The target was a DUF465 domain-containing protein from Alphaproteobacteria. Its binding site lay along two helical stretches and the loop between them, where a nonpolar patch ran between acidic and basic side chains.

Target sequence: MNDLGPDPEAQLRERLAAARQEHADLDVAVQAISAMPTPSLGVLGRFKRRKLALKDEIAALEDQLTPDIIA

The binder was a nanobody, starting from this sequence: QWQLVESGGGLVQAGGSLRLSCTASGFTVSNFPNGWYRQTAGNEREWVAFILRTGFTDYADSVKGRFTISRDNAKNTVYLQMNSLKPEDTAVYYCATFEGPSPPLKFYWGQGTPVTVSS

The predicted pose of the binder on its target:
């Protein structure tokens, strides 16, 4: 019986869900800006870089939630 | 029937402030990314600001530091606070809600609210 405080796995799942949601929202934002006749390349670059950072964070969190790869 | 209704536009002198409101009906604004766009006499509709579901915001470089997008979930309303207004901010301002992530992206637009900034 070791679960007397916040569940660490639940915290990781919450962070993963938030990262996935923001990544999906940035996908939408990139599409919305790219649909404009003269899209701002500086803004698109910022959004694409944040998407890549979130994709890396998602992969890292997924690895932490898949313990059989260690055994 | 999803609707967005903008309000708060008008005539203001340079250096002044306006707050635009965008009230949604038929859906909850916090369930989607939202944004503000504007269209000048030159015919280009351009992006101004986004607020994502997580609350992350970002702005076009021309307005960063002067404009603030926010959301009041109790009123189902998205705001654009515009400070230090300049004549080049003169445009019709549109709020938008984006339904994705699956293509094609669906845009839901309001009717627009005109803002005129005089020198």
């Amino acid at each position: 019986m070791n679960d007397l405080g916040p569940d660490p796995e639940a915290q990781l799942r919450e962070r993963l869900a938030a990262a996935r949601q923001e990544h999906a929202d940035l996908d939408v934002a990139v599409q919305a800006i790219s649909a404009m006749p003269t899209p701002s390349l500086g803004v698109l670059g910022r959004f694409k870089r944040r998407k890549l950072a979130l994709k890396d964070e998602i992969a890292a969190l997924e690895d932490q939630l898949t313990p059989d790869i260690i055994a | 029937q999803w609707q967005l209704v903008e309000s708060g536009g008008g005539l203001v002198q340079a250096g002044g402030s306006l707050r635009l409101s965008c009230t949604a009906s038929g859906f909850t604004v916090s369930n989607f990314p939202n944004g503000w766009y504007r269209q000048t006499a030159g015919n280009e509709r351009e992006w101004v600001a986004f607020i994502l579901r997580t609350g992350f915001t970002d702005y076009a470089d021309s307005v960063k530091g002067r404009f603030t997008i926010s959301r009041d979930n109790a009123k189902n309303t998205v705001y654009l606070q515009m400070n230090s207004l300049k004549p080049e901010d003169t445009a019709v301002y549109y709020c938008a809600t984006f339904e994705g992530p699956s293509p094609p992206l669906k845009f839901y637009w309001g009717q627009g609210t005109p803002v005129t900034v005089s020198s």

All structures and binding changes described here came from computational prediction, not from experiment. Residues are numbered sequentially along each chain, without an antibody numbering scheme.

## Mutant 1: positions 50, 53 and 100

Phe50Leu + Arg53Asn + Gly100Lys was predicted to bind worse than the starting nanobody, which remained the working design. In the CDR2 loop, Phe50 had covered the target's Ala29, Ala32, Ile33 and Phe47, whereas leucine reached only Ala29. Asn53 gave up arginine's salt bridge to target Asp25. Lys100 in CDR3 gained contact with target Val28, apparently too little compensation.

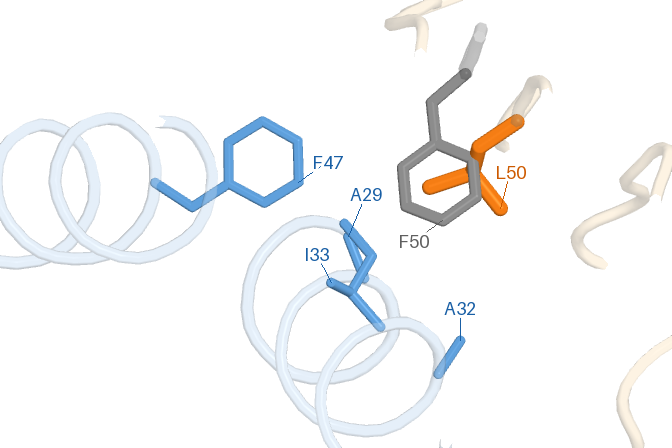
Phe50Leu is shown with the old side chain gray, the new one orange, and target Ala29, Ala32, Ile33 and Phe47 blue. Throughout, dashed lines are the polar contacts of just the one model drawn; some don't hold up in repeat predictions, and the text doesn't count them.

## Mutant 2: positions 50, 53 and 107

Predicted binding was far worse with Phe50Val + Arg53Tyr + Phe107Arg. The complex could not be modelled reliably, so the new contacts were unknown. Plausibly, it suffered from losing the charge that paired with target Asp25, along with two rings that had rested on target Ala32.

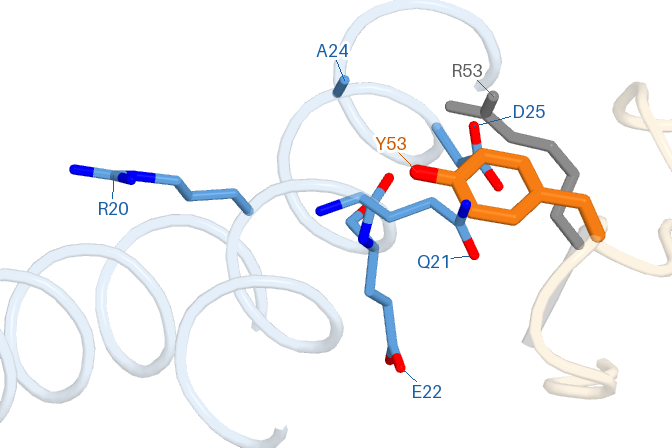
Arg53Tyr is overlaid on the earlier design's pose, near target Gln21, Glu22 and Asp25.

## Mutant 3: positions 33, 52 and 105

Pro33Leu + Leu52Phe + Leu105Val was predicted to bind better and became the working design. Leu33 in CDR1 kept proline's contact with target Val28 and traded Asp25 for Ala29, a more natural partner for a hydrocarbon chain. Phe52 also reached target Ala29 while retaining Asp25 and Leu26. The shorter Val105 held target Val28 and Gln31 but let go of Ala32.

Fuller coverage of the helix may have outweighed a lost hydrogen bond between binder Thr54 and target Glu22, though no single replacement could be credited.

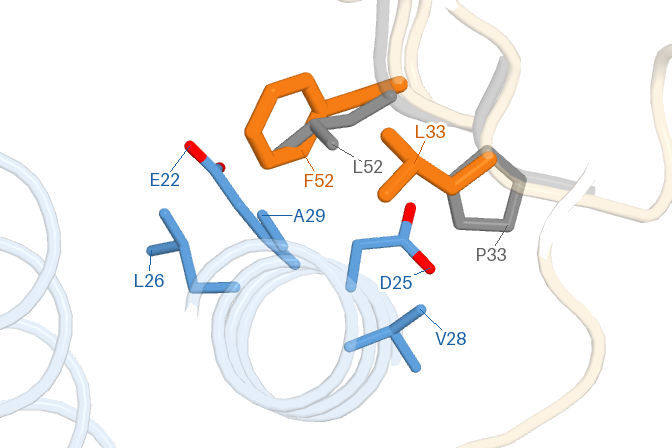
Leu52Phe and Pro33Leu appear beside target Asp25, Leu26, Val28 and Ala29.

## Mutant 4: positions 53 and 98

With Arg53Asn + Phe98Asp, the nanobody was predicted to bind worse. Asn53 found a hydrogen bond to the backbone of target Ala18 but lost arginine's hold on Asp25. Phe98 had lain against target Val28 and Ala32; aspartate kept only Val28 and sat close to Asp25. That acidic target residue thus exchanged a positive partner for a negative neighbor, a likely source of repulsion.

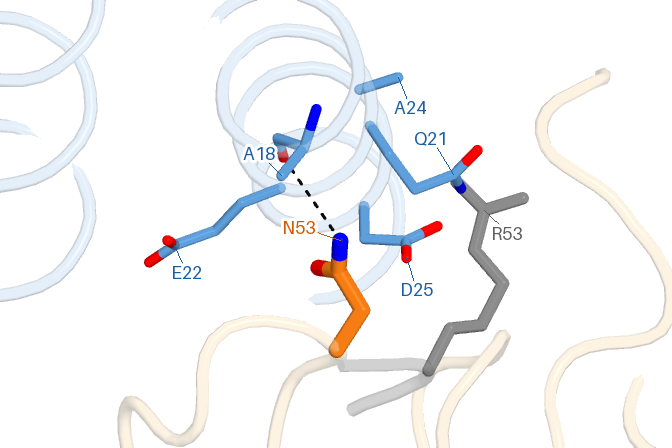
Arg53Asn is drawn with target Ala18, Gln21 and Asp25.

## Mutant 5: positions 54 and 56

Thr54Ser + Phe56Arg gave better predicted binding, and both replacements were carried forward. The old side chains had only grazed the target. Now Ser54 hydrogen-bonded to target Glu22 and Arg56 formed a salt bridge with it. Giving this carboxylate two polar partners seemingly outweighed placing Arg56 near the target's positive Arg50.

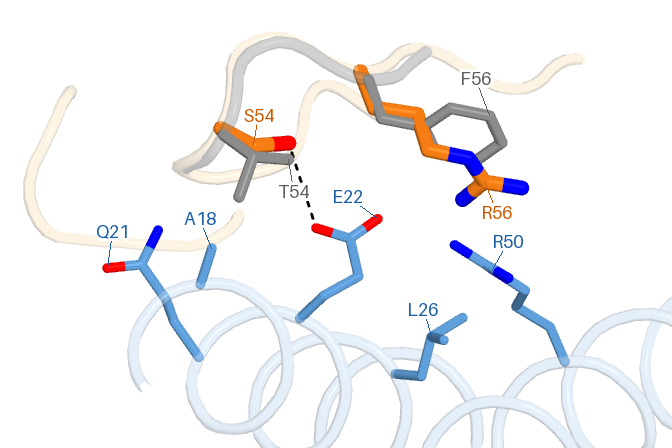
Thr54Ser and Phe56Arg are shown with target residues including Glu22 and Arg50.

## Mutant 6: position 58

Asp58Glu left predicted binding about the same and was not kept. Either acid formed a salt bridge with target Arg46 and leaned on Phe47, so the extra methylene seemed to add little.

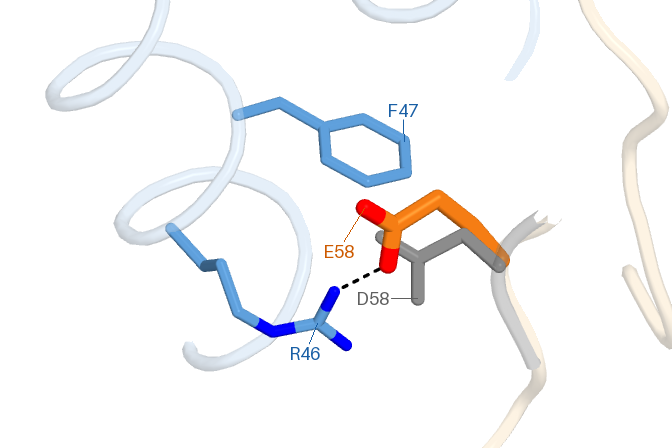
Asp58Glu sits beside target Arg46 and Phe47.

## Mutant 7: position 33

Leu33Phe was predicted to bind far worse. Both side chains touched target Val28 and Ala29, and the small shifts in contacts elsewhere did not explain so large a drop. A rigid, bulky ring may have fitted poorly against this part of the helix.

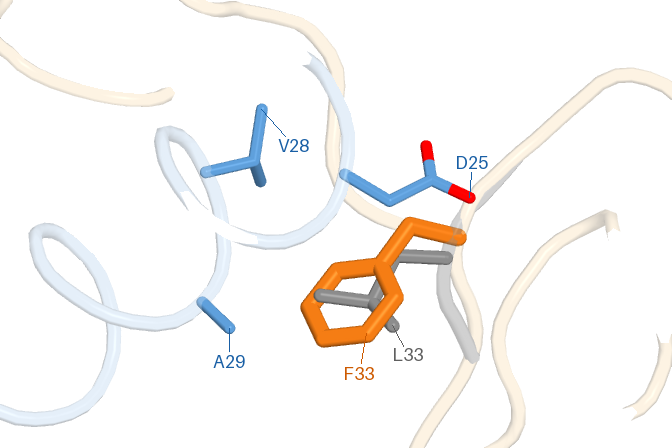
Leu33Phe is pictured with target Asp25, Val28 and Ala29.

## Mutant 8: positions 53 and 56

The pair Arg53Asn + Arg56His made predicted binding far worse. Asn53 retained only a backbone hydrogen bond to target Asp25, His56 made no lasting contact, and Ser54 lost its bond to target Glu22. Removing both salt bridges to the acidic patch was the likely cause.

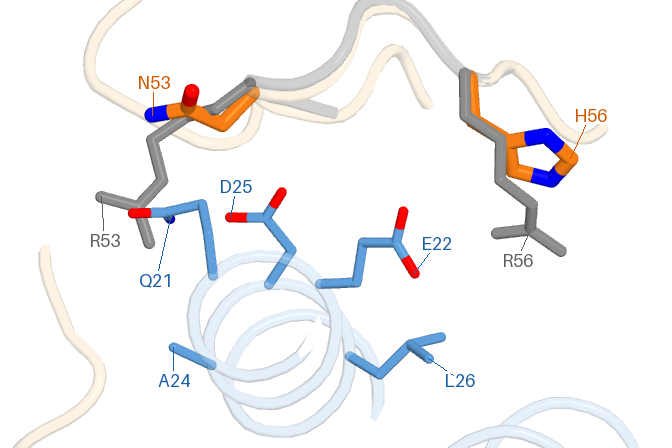
Arg53Asn and Arg56His appear with target Gln21, Glu22 and Asp25.

## Mutant 9: positions 53 and 105

Arg53Lys + Val105Thr was predicted to bind worse. Lysine still touched target Asp25, but without the salt bridge or arginine's contacts with Gln21. Thr105 gained hydrogen bonds to target Gln31 while leaving Val28. Either replacement could have been responsible, but positive charge alone did not reproduce the contacts of arginine, with its broad guanidinium group.

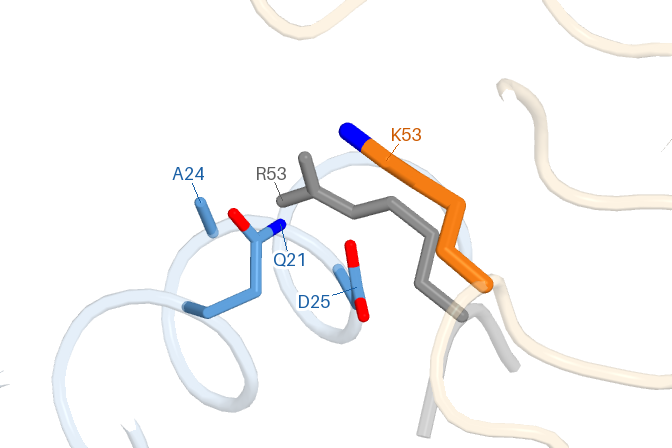
Arg53Lys is shown near target Gln21, Ala24 and Asp25.

## Mutant 10: position 59

Tyr59Trp made little difference to predicted binding, so tyrosine stayed. Both residues merely brushed target Arg46, apparently leaving the larger ring nothing more to cover.

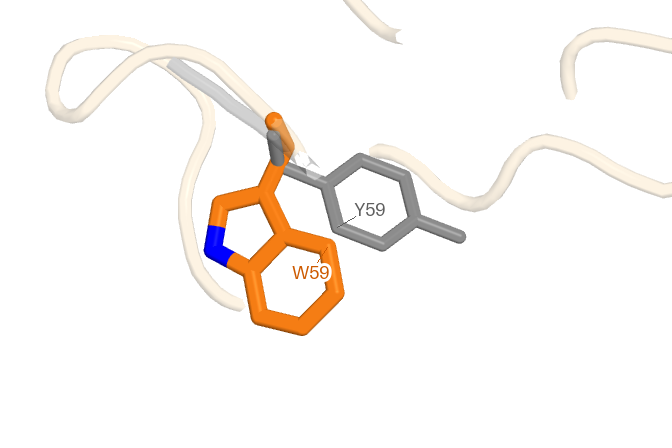
Tyr59Trp is shown with no target residue close enough to draw.

## Mutant 11: position 98

Phe98His was predicted to bind better and joined the working design. Histidine stayed against target Val28 but no longer reached Ala32. Elsewhere in CDR3, Val105 left target Val28 and gained a backbone hydrogen bond to Gln31, while Phe107 picked up target Met36. The smaller, more polar ring may have let the loop settle more favorably.

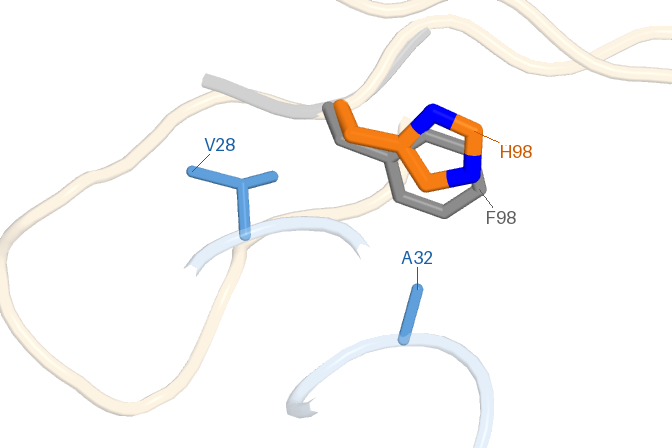
Phe98His is drawn beside target Val28 and Ala32.

## Mutant 12: positions 52, 56 and 103

For Phe52Asp + Arg56Ser + Pro103Gly, predicted binding was far worse. Position 52 lost its contacts with target Asp25, Leu26 and Ala29, and position 56 lost its salt bridge to Glu22. Both new residues instead skimmed target Met36, suggesting that the nanobody had shifted, perhaps because CDR2 had become too negative for the acidic patch. Gly103 lost proline's faint contact with target Gln31.

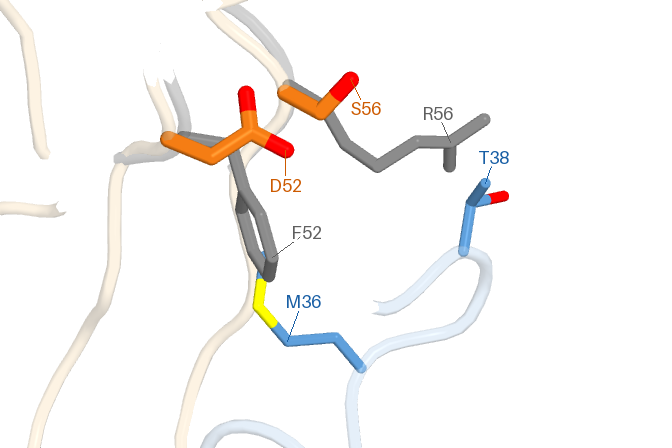
Phe52Asp and Arg56Ser appear near target Met36 and Thr38, with the old binder overlaid on the new pose.

## Mutant 13: position 102

Ser102Asp was predicted to bind about as well as the working design and was set aside. Serine had scarcely reached target Gln31 and aspartate found no stable partner, consistent with a peripheral position.

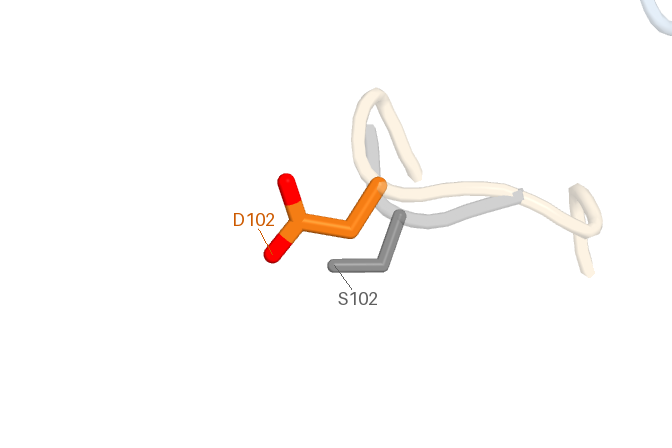
Ser102Asp is pictured without target residues, as none lay near enough.

## Mutant 14: position 58

Predicted binding hardly changed with Asp58Ala, which was not adopted. Alanine kept the contact with target Phe47 but lost the salt bridge to Arg46. That bridge seemed dispensable, perhaps because binder Asp61 also paired with the same arginine.

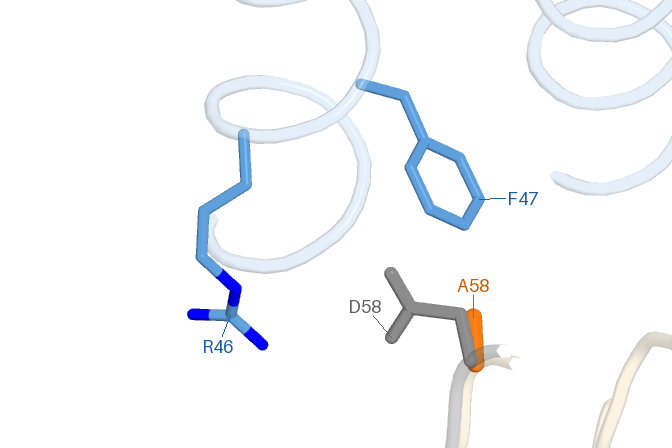
Asp58Ala is shown next to target Arg46 and Phe47.

## Mutant 15: position 52

The reversion Phe52Leu was predicted to bind about equally well, and phenylalanine remained. Leucine held target Asp25 and Leu26 and touched Glu22 in place of Ala29. Either hydrophobic residue served, suggesting that the ring was not essential to the gain in mutant 3.

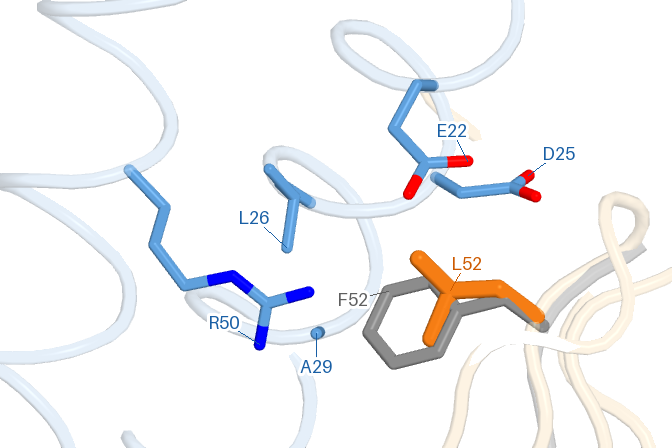
Phe52Leu appears among target Glu22, Asp25, Leu26 and Ala29.

## Mutant 16: positions 53 and 59

Arg53Asn + Tyr59Arg was predicted to bind far worse. Asn53 preserved contact with target Gln21 and the backbone hydrogen bond to Asp25, but not the salt bridge. Arg59 lost the backbone hydrogen bond that tyrosine had made to target Arg46 and added positive charge near that basic region. Both losses may have contributed.

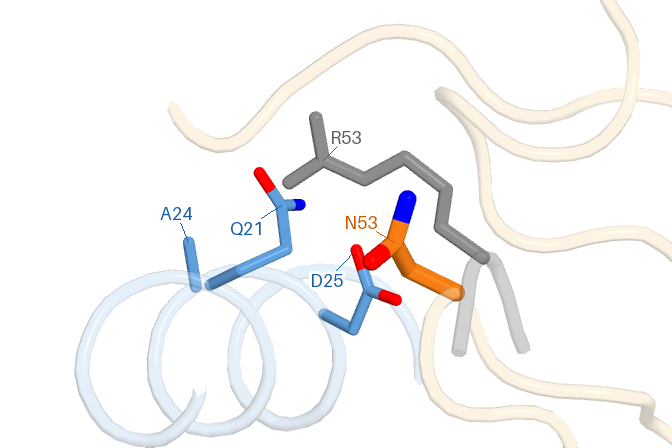
Arg53Asn is drawn alongside target Gln21, Ala24 and Asp25.

## Mutant 17: position 54

Another reversion, Ser54Thr, led to worse predicted binding. Serine's hydrogen bond to target Glu22 disappeared, leaving only glancing contacts with Ala18, Gln21 and Asp25. Threonine had made that bond in the starting design, so its extra methyl group may have interfered only in the remodelled loop.

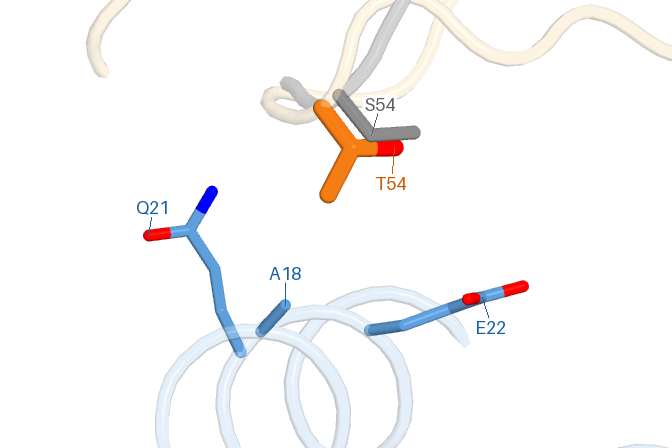
Ser54Thr is shown with target Ala18, Gln21 and Glu22.

## The resulting design

The best design was mutant 11, which carried Pro33Leu + Leu52Phe + Thr54Ser + Phe56Arg + Phe98His + Leu105Val. It was predicted to bind far better than the start, with a confidently modelled interface.

Final sequence: QWQLVESGGGLVQAGGSLRLSCTASGFTVSNFLNGWYRQTAGNEREWVAFIFRSGRTDYADSVKGRFTISRDNAKNTVYLQMNSLKPEDTAVYYCATHEGPSPPVKFYWGQGTPVTVSS

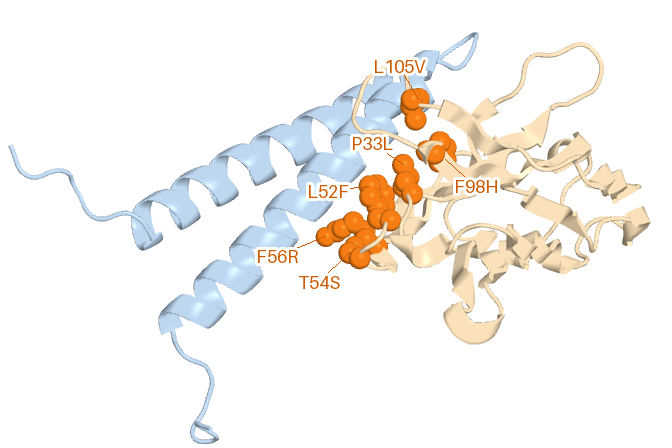
The whole final complex shows the target in pale blue and the binder in pale orange, with side chains that differ from the start as orange spheres.

## What the predictions favored

At the target's acidic patch, the predictions favored a positive, hydrogen-bonding CDR2: Arg53 for target Asp25, and Ser54 with Arg56 for target Glu22. Every mutant that replaced either arginine fared worse, although each also carried other replacements.

The nonpolar patch was best matched by binder Leu33 on target Val28 and Ala29, phenylalanine or leucine at binder position 52, and histidine in preference to phenylalanine at 98. Binder Trp47 and Phe50 covered target Ile33 and Phe47, while binder Tyr37 and Phe107 met target Met36, though none of these four was tested alone. Single replacements at binder positions 58, 59 and 102 changed little.

The predictions argued against phenylalanine at binder position 33 and threonine at 54. On the less direct evidence of combined replacements, they also disfavored shrinking binder Phe50 or placing an acid at 52 or 98, close to the target's Asp25.